# Nanobody substitutions against a Klebsiella zinc-binding dehydrogenase

The target is a zinc-binding dehydrogenase from Klebsiella pneumoniae, possibly just one domain of it. The site is a mostly helical surface, with hydrophobic side chains bordered by charged ones.

Target sequence: LVAHKPRTLGNASTAALPLTAITAWELLFHRLGVEEGGNAGDTLLIVGAAGGVGSILTQLASKLTAMTVIGTASRPESQQWVREAGAHHVIDHSKPLADELARIGITSVTHVASLTNT

Starting nanobody: QVQLVESGGGLVQPGGSLRLSCVDSRSISSSGIRNWYRQAPGKERELVAALIAGVLAFYADSVKGRFTISRDNAKNTVYLQMRDLKPEDTAVYYCNLITFRDPSGSPWGQGTQVTVSS

The two are predicted to dock like this:
Amino acid sequence: LVAHKPRTLGNASTAALPLTAITAWELLFHRLGVEEGGNAGDTLLIVGAAGGVGSILTQLASKLTAMTVIGTASRPESQQWVREAGAHHVIDHSKPLADELARIGITSVTHVASLTNT
Amino acid sequence: QVQLVESGGGLVQPGGSLRLSCVDSRSISSSGIRNWYRQAPGKERELVAALIAGVLAFYADSVKGRFTISRDNAKNTVYLQMRDLKPEDTAVYYCNLITFRDPSGSPWGQGTQVTVSS
């Protein structure tokens, strides 16, 4: 299992990887209060799942919890990346999220991580 | 105090293999980031591999496919298995631990020298 980095961010961004990973870990286990190995029946929506933090968060949630993981991305290559990172479902955040959740049969979401910076 | 000890280095011919060890006198936790860095003469220390939360491995492009990071919790040890070694892998190799509570990381040890030469 390997986390890929963008080639354009080469070795200059490698020093930031530990901080990006700590951010994702803190979001999942501290801010969202998710239990390692737990939360069966819960659903996590990760808005902006193709980014640096988002891809690590998706992998952590998929590997360390029993949650259903839904990631969002708007472009086909990013959507494929989110699936490869371990999301159980991928939806398009350029469309209304409620419509996208309905399309995949999801009626409620128990946890949300919003990674789009506003 | 953190006590990380690197070992397993040596002199090896090109194409050879070595397994480096990083022993933590306390216990290995799944909650941190275990890193291997290397520093060649006249160069800056660079990240080689990271094991994030015990489950996600990241590798520098220069070693991808040849190096594998892993852990053995029973021995409080993180390994760097190096295969198909090349002269450019010659360096002093260091490990450290980065956690949420200590994001600046453990102090650097003496490291273990790897020399790849005919």
């Amino acid at each position: 299992l390997v986390a890929h980095k963008p080639r354009t961010l080469g070795n200059a961004s490698t020093a930031a990887l530990p901080l990006t990973a700590i951010t994702a870990w803190e979001l999942l286990f501290h801010r969202l209060g998710v239990e390692e190995g737990g939360n069966a029946g819960d659903t996590l929506l990760i808005v902006g799942a193709a980014g640096g933090v988002g891809s690590i968060l998706t992998q952590l949630a998929s590997k360390l919890t029993a949650m259903t993981v839904i990631g969002t991305a708007s472009r086909p290559e990013s959507q494929q990346w989110v699936r490869e990172a371990g999301a159980h479902h991928v939806i398009d955040h350029s469309k209304p999220l409620a419509d996208e959740l309905a399309r995949i049969g999801i009626t409620s979401v128990t946890h949300v991580a919003s990674l789009t910076n506003t | 105090q953190v006590q990380l000890v690197e070992s397993g280095g040596g002199l090896v011919q090109p194409g050879g293999s070595l397994r480096l060890s990083c022993v933590d006198s306390r216990s290995i936790s799944s909650s941190g980031i275990r890193n291997w860095y290397r520093q060649a003469p006249g160069k800056e220390r660079e990240l080689v591999a990271a094991l994030i939360a015990g489950v996600l491995a990241f590798y520098a492009d220069s070693v991808k496919g040849r190096f594998t990071i892993s852990r053995d919790n029973a021995k409080n040890t993180v390994y760097l298995q190096m295969r198909d070694l090349k002269p450019e892998d010659t360096a002093v190799y260091y490990c450290n631990l980065i956690t949420f509570r200590d994001p600046s990381g453990s102090p650097w040890g003496q490291g273990t020298q790897v020399t790849v030469s005919s």

Every structure and outcome here is a computational prediction, with no assay behind it.

Initially, the binder's CDR1 sets Ser31 against target Trp25 and Ile33 against target Pro18, Ala21 and Ile22. Framework Leu47 covers target Thr14 and Leu17. CDR2 spans target Leu17, Ala21 and the helix around Leu60, while CDR3 reaches from target Pro18 to His30. All substitutions are in the binder, each made on the running best and judged against it.

## Phe100Ile

Phe100Ile, in CDR3, is predicted to diminish binding. The phenylalanine rests against target Glu26 and His30, whereas the variant cannot be placed reliably. A shorter, branched side chain may be a poor replacement for the flat ring.

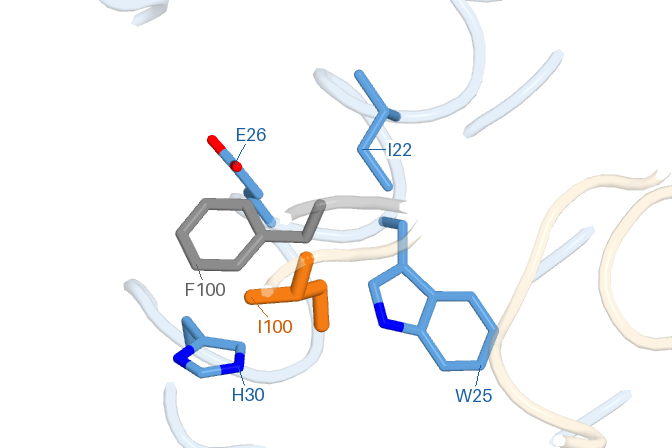
Phe100Ile, with the old side chain in gray, the new in orange, and target Ile22, Trp25, Glu26 and His30 in blue. Only one of the repeated predictions is pictured each time, with dashes for its possible hydrogen bonds; a bond that most other predictions lack is treated as absent in the text.

## Arg34Ser

Arg34Ser, in CDR1, is predicted to boost binding and joins the running best. Neither residue holds a target contact, so the effect is probably indirect. Binder Phe100 trades target Glu26 for Ile22, while binder Ser31 and Ile33 release target Trp25 and Ile22, respectively.

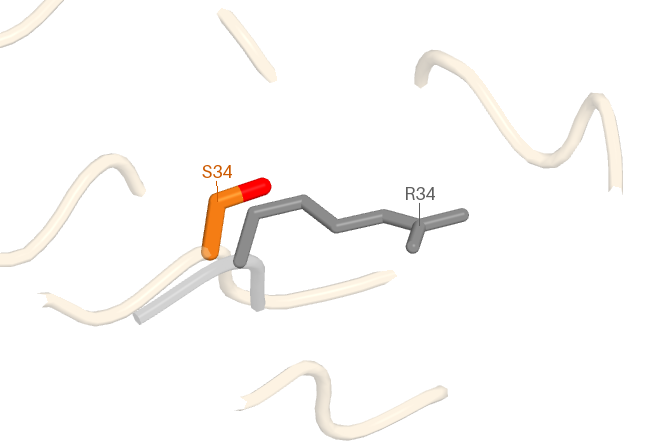
Arg34Ser, with no target residue near enough to draw.

## Val55Lys and Leu56Phe

Together, these CDR2 substitutions are predicted to diminish binding sharply. Val55 lies against target Lys63 and Leu64, and Leu56 against target Gln59, Leu60 and Lys63. No dependable pose emerges afterward. Repulsion between lysines or crowding by the ring could each be responsible.

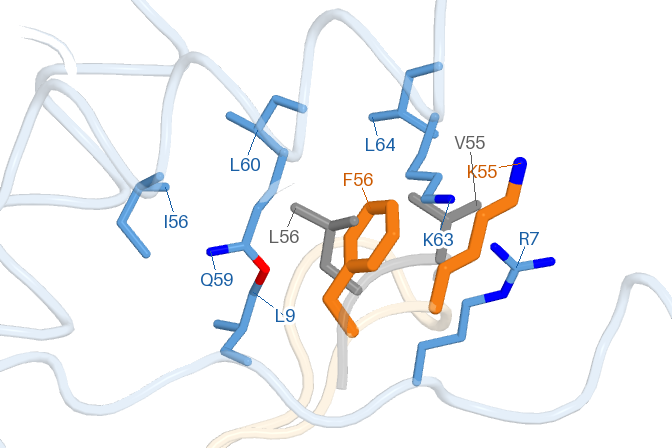
Val55Lys and Leu56Phe beside target residues including Gln59, Leu60, Lys63 and Leu64.

## Arg101Asp

Predicted binding is about unchanged by Arg101Asp, which is not kept. This CDR3 position has no persistent target contact with either charge, which may explain its tolerance.

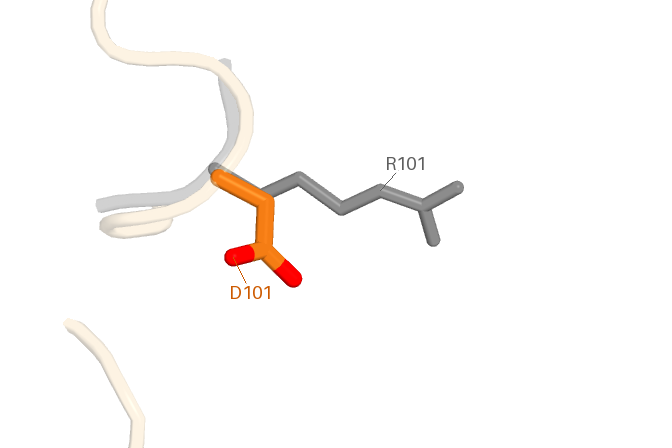
Arg101Asp, with no target residue in drawing range.

## Ala53Val, Phe58Tyr and Pro103Met

This trio is predicted to diminish binding. In CDR2, Ala53 grazes target Trp25, Leu60 and Leu64, and Phe58 covers target Leu17. In CDR3, Pro103 meets target Ile22. All three replacements add bulk, but the variant's placement is uncertain and none can be singled out.

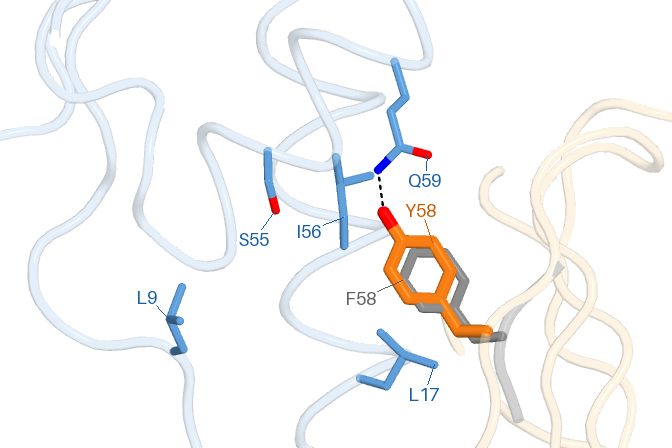
Phe58Tyr among target Leu9, Leu17, Ser55, Ile56 and Gln59.

## Ile52Arg and Phe100Trp

Combining Ile52Arg with Phe100Trp is predicted to diminish binding greatly. CDR2's Ile52 sits on target Ala21, and Phe100 now lies on target Ile22 and Trp25. The variant lacks a trustworthy pose. Burying a charge may be costly, and tryptophan may be too large.

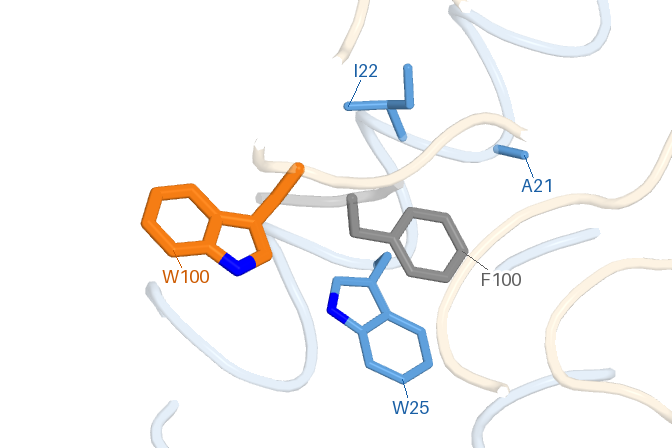
Phe100Trp laid onto the earlier design's pose, with target Ala21, Ile22 and Trp25.

## Tyr59Val and Phe100Leu

These two substitutions are predicted to diminish binding severely. Tyr59, in CDR2, has no stable target contact, so suspicion falls on losing the Phe100 ring from target Ile22 and Trp25. The new contacts are unresolved, however, and Tyr59Val could also contribute.

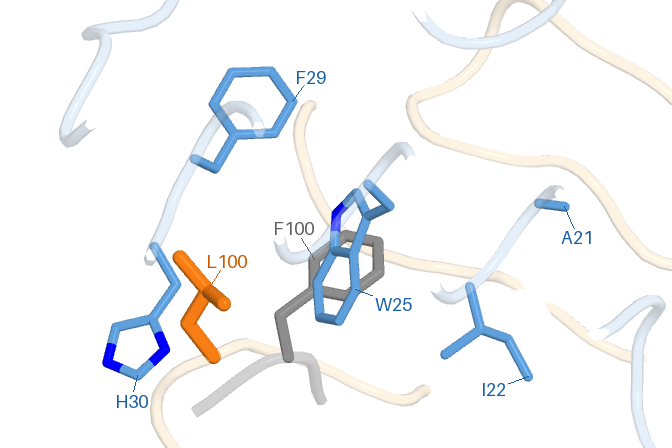
Phe100Leu near target Ala21, Ile22, Trp25, Phe29 and His30.

## Ser30Arg

Ser30Arg, in CDR1, leaves predicted binding much as it is and is set aside. The serine only brushes target Glu36. Arginine could in principle pair with that acid, but here it forms no lasting contact.

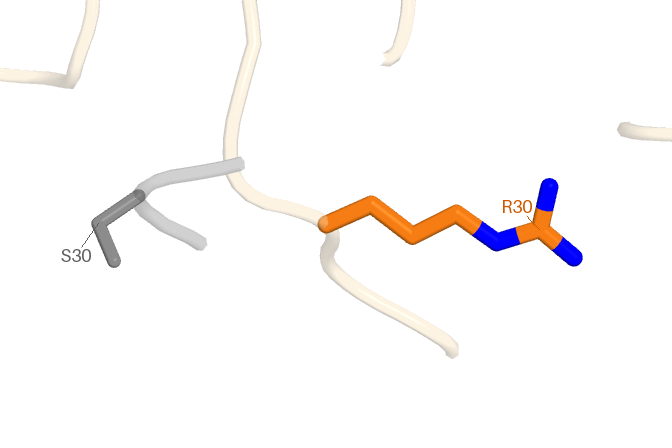
Ser30Arg, with the old binder laid onto the new pose and no target residue near enough to draw.

## Phe100Tyr and Pro103Phe

With these two CDR3 substitutions, binding is predicted to diminish steeply. Both original residues lean on target Ile22, and Phe100 also meets target Trp25. The variant has no reliable placement. The tyrosine hydroxyl may suit this hydrophobic patch poorly, or losing the rigid proline may reshape the loop.

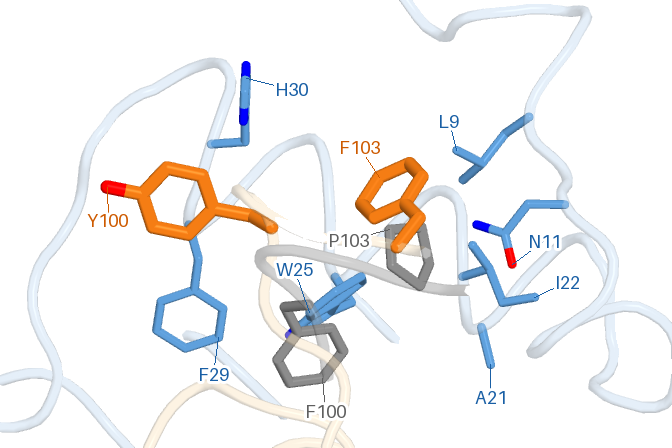
Phe100Tyr and Pro103Phe with target residues including Ala21, Ile22, Trp25, Phe29 and His30.

## Gly54Asn and Gly105Asn

Replacing these CDR2 and CDR3 glycines is predicted to boost binding, and both asparagines are carried forward. Neither position engages the target steadily before or after, though binder Ser31 regains target Trp25. Asparagine allows less backbone freedom than glycine, so one or both may steady the loops.

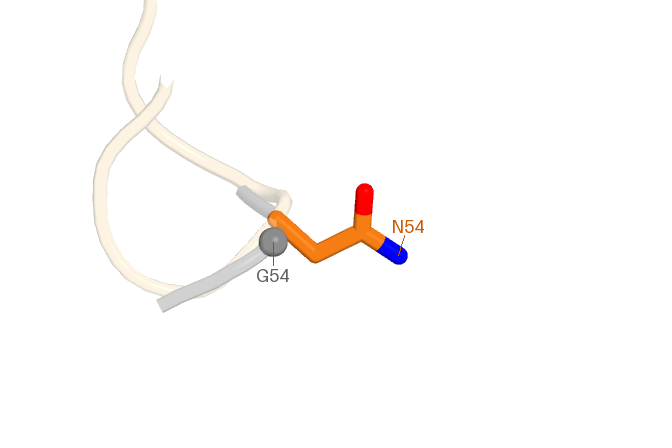
Gly54Asn, with no target residue close enough to show.

## Tyr59Gln and Pro103Trp

This pair is predicted to diminish binding. Tyr59 now skims target Thr8 and Leu9, which glutamine does not. Trp103 keeps the proline's contact with target Ile22 and adds Glu26. The wider contact may not repay a looser loop, though the two substitutions cannot be separated.

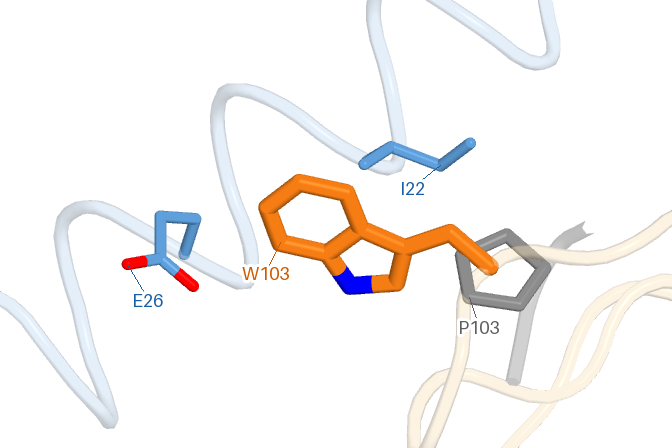
Pro103Trp beside target Ile22 and Glu26.

## Ile52Tyr, Leu56Ala and Phe58Tyr

Changing these three CDR2 residues is predicted to diminish binding drastically. Ile52 covers target Leu17 and Ala21, Leu56 lies along target Gln59, Leu60 and Lys63, and Phe58 meets target Arg7 and Leu17. Where the variant sits is unclear. Alanine may leave a gap, while the tyrosines bring bulk and hydroxyls to a largely nonpolar surface.

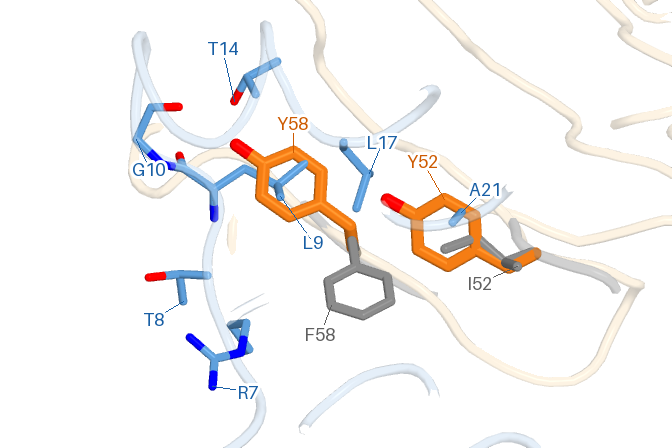
Ile52Tyr and Phe58Tyr laid onto the earlier design's pose, with target residues including Arg7, Thr14, Leu17 and Ala21.

## Ile52Leu and Asn54Gly

Ile52Leu with Asn54Gly is predicted to diminish binding greatly. Leu52 keeps target Ala21 but exchanges Leu17 for Leu60, and binder Phe58 picks up target Ile56. Position 54 has no regular contact either way. The altered branching, the restored glycine's flexibility or both could be at fault.

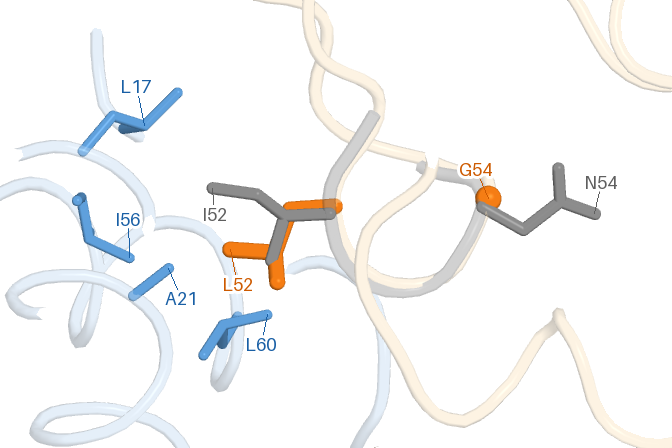
Ile52Leu and Asn54Gly with target Leu17, Ala21, Ile56 and Leu60.

## Ser34Met and Ile52Leu

Binding is predicted to diminish with this pair. Position 34 still holds no target contact, and Leu52 again swaps target Leu17 for Leu60. The binder shifts, and its Val55 loses target Lys63. Two setbacks sharing Ile52Leu suggest that isoleucine's shape matters, although neither isolates it.

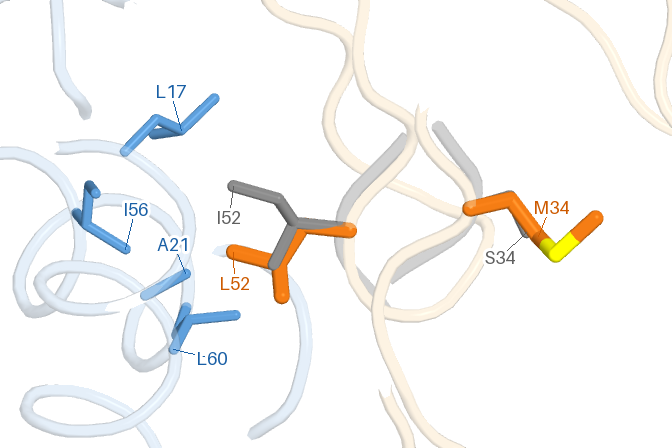
Ser34Met and Ile52Leu with target Leu17, Ala21, Ile56 and Leu60.

## Ile98Arg and Phe100Val

These CDR3 substitutions are predicted to diminish binding, and the binder adopts a different pose. Ile98 rests on target Pro18, whereas Arg98 lies against target Trp25 and forms a salt bridge with Glu26. Val100 keeps target Trp25 but leaves Ile22 for Phe29 and Glu36. The new charge pair apparently cannot make up for the original hydrophobic fit.

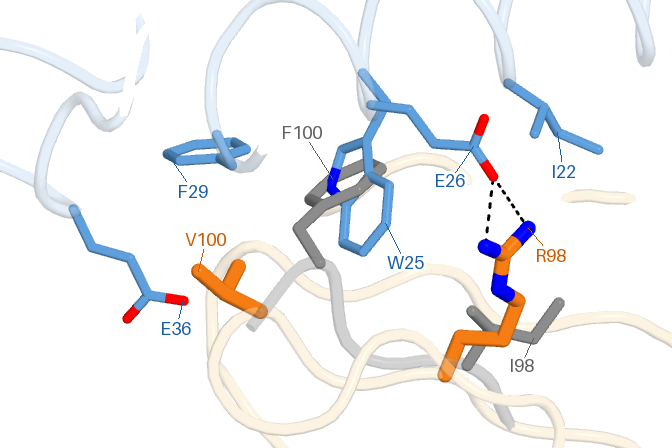
Ile98Arg and Phe100Val, with the old binder laid onto the new pose, near target Ile22, Trp25, Glu26, Phe29 and Glu36.

## Ser31Asp, Tyr59Phe and Ile98Thr

The three together are predicted to diminish binding. Asp31 gives up the serine's contact with target Trp25 and puts a negative charge near target Glu36. Phe59 loses the light touch on target Thr8 and Leu9, and Thr98 leaves target Pro18, only grazing Ile22. Repulsion and lost packing are both plausible causes.

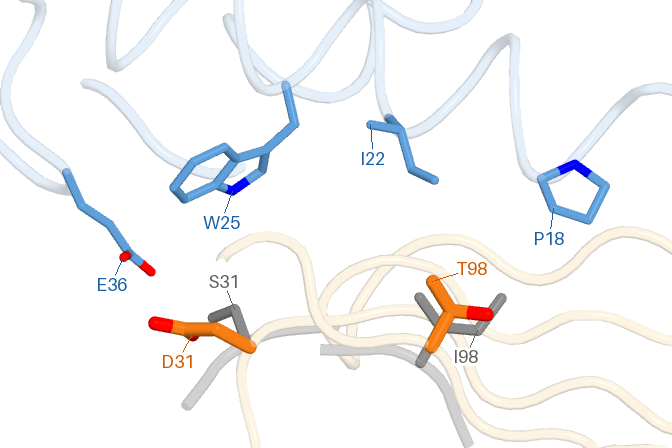
Ser31Asp and Ile98Thr with target Pro18, Ile22, Trp25 and Glu36.

## Ser31Arg

Ser31Arg makes little difference to predicted binding and is not kept. The arginine preserves the contact with target Trp25 and adds a salt bridge to target Glu36. An exposed charge pair may gain little, since both partners must shed water to form it.

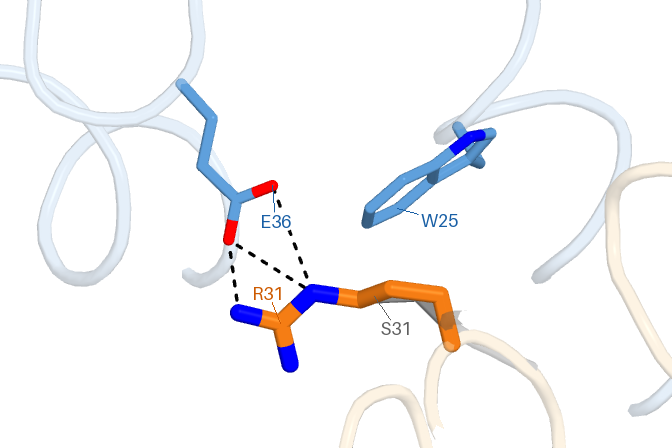
Ser31Arg beside target Trp25 and Glu36.

## Ser30Arg, Ser31Arg and Tyr59Thr

This combination is predicted to boost binding and becomes the running best. Arg30 forms a salt bridge with target Glu36 where serine has no lasting contact, while Arg31 lets go of target Trp25. Thr59 no longer skims target Thr8 and Leu9, and neighboring binder Phe58 gains target Thr14. Neither arginine helps when tried alone, so the gain may come from their pairing, from Tyr59Thr or from all three.

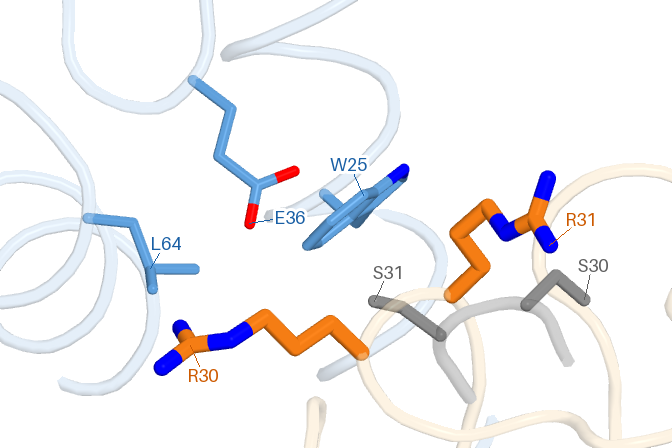
Ser30Arg and Ser31Arg with target Trp25, Glu36 and Leu64.

## The resulting design

The overall best carries Ser30Arg, Ser31Arg, Arg34Ser, Gly54Asn, Tyr59Thr and Gly105Asn. It is predicted to bind far better than the starting nanobody, with moderate confidence in the modelled interface.

Final nanobody: QVQLVESGGGLVQPGGSLRLSCVDSRSISRRGISNWYRQAPGKERELVAALIANVLAFTADSVKGRFTISRDNAKNTVYLQMRDLKPEDTAVYYCNLITFRDPSNSPWGQGTQVTVSS

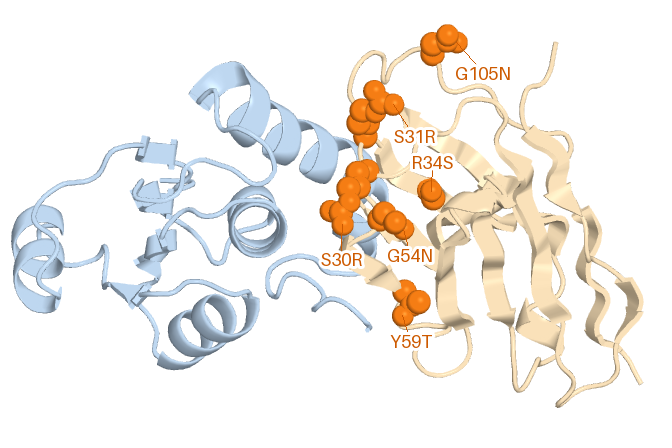
The whole final complex, with the target in pale blue, the binder in pale orange and the side chains that differ from the start as orange spheres.

## What this target wants

The predictions favor a closely fitted hydrophobic center. Binder Ile33, Leu47, Ile52 and Phe58 cover the target from Thr14 to Ile22. Binder Ile98, Phe100 and Pro103 gather on target Ile22, with Phe100 and the small Ala53 against target Trp25. The aliphatic Val55 and Leu56 of the binder lie along the target helix from Gln59 to Leu64.

Every variant that replaces binder Ile52, Phe100 or Pro103 fares worse, although only Phe100Ile is tested alone. The predictions therefore favor keeping those shapes and avoiding charge, hydroxyls or extra bulk in the center.

The predicted gains come from around that center: serine at binder position 34, asparagines at 54 and 105, and arginines at 30 and 31 together with threonine at 59. Near target Glu36, the predictions lean toward positive charge and away from acidic residues, though an added salt bridge alone need not boost predicted binding.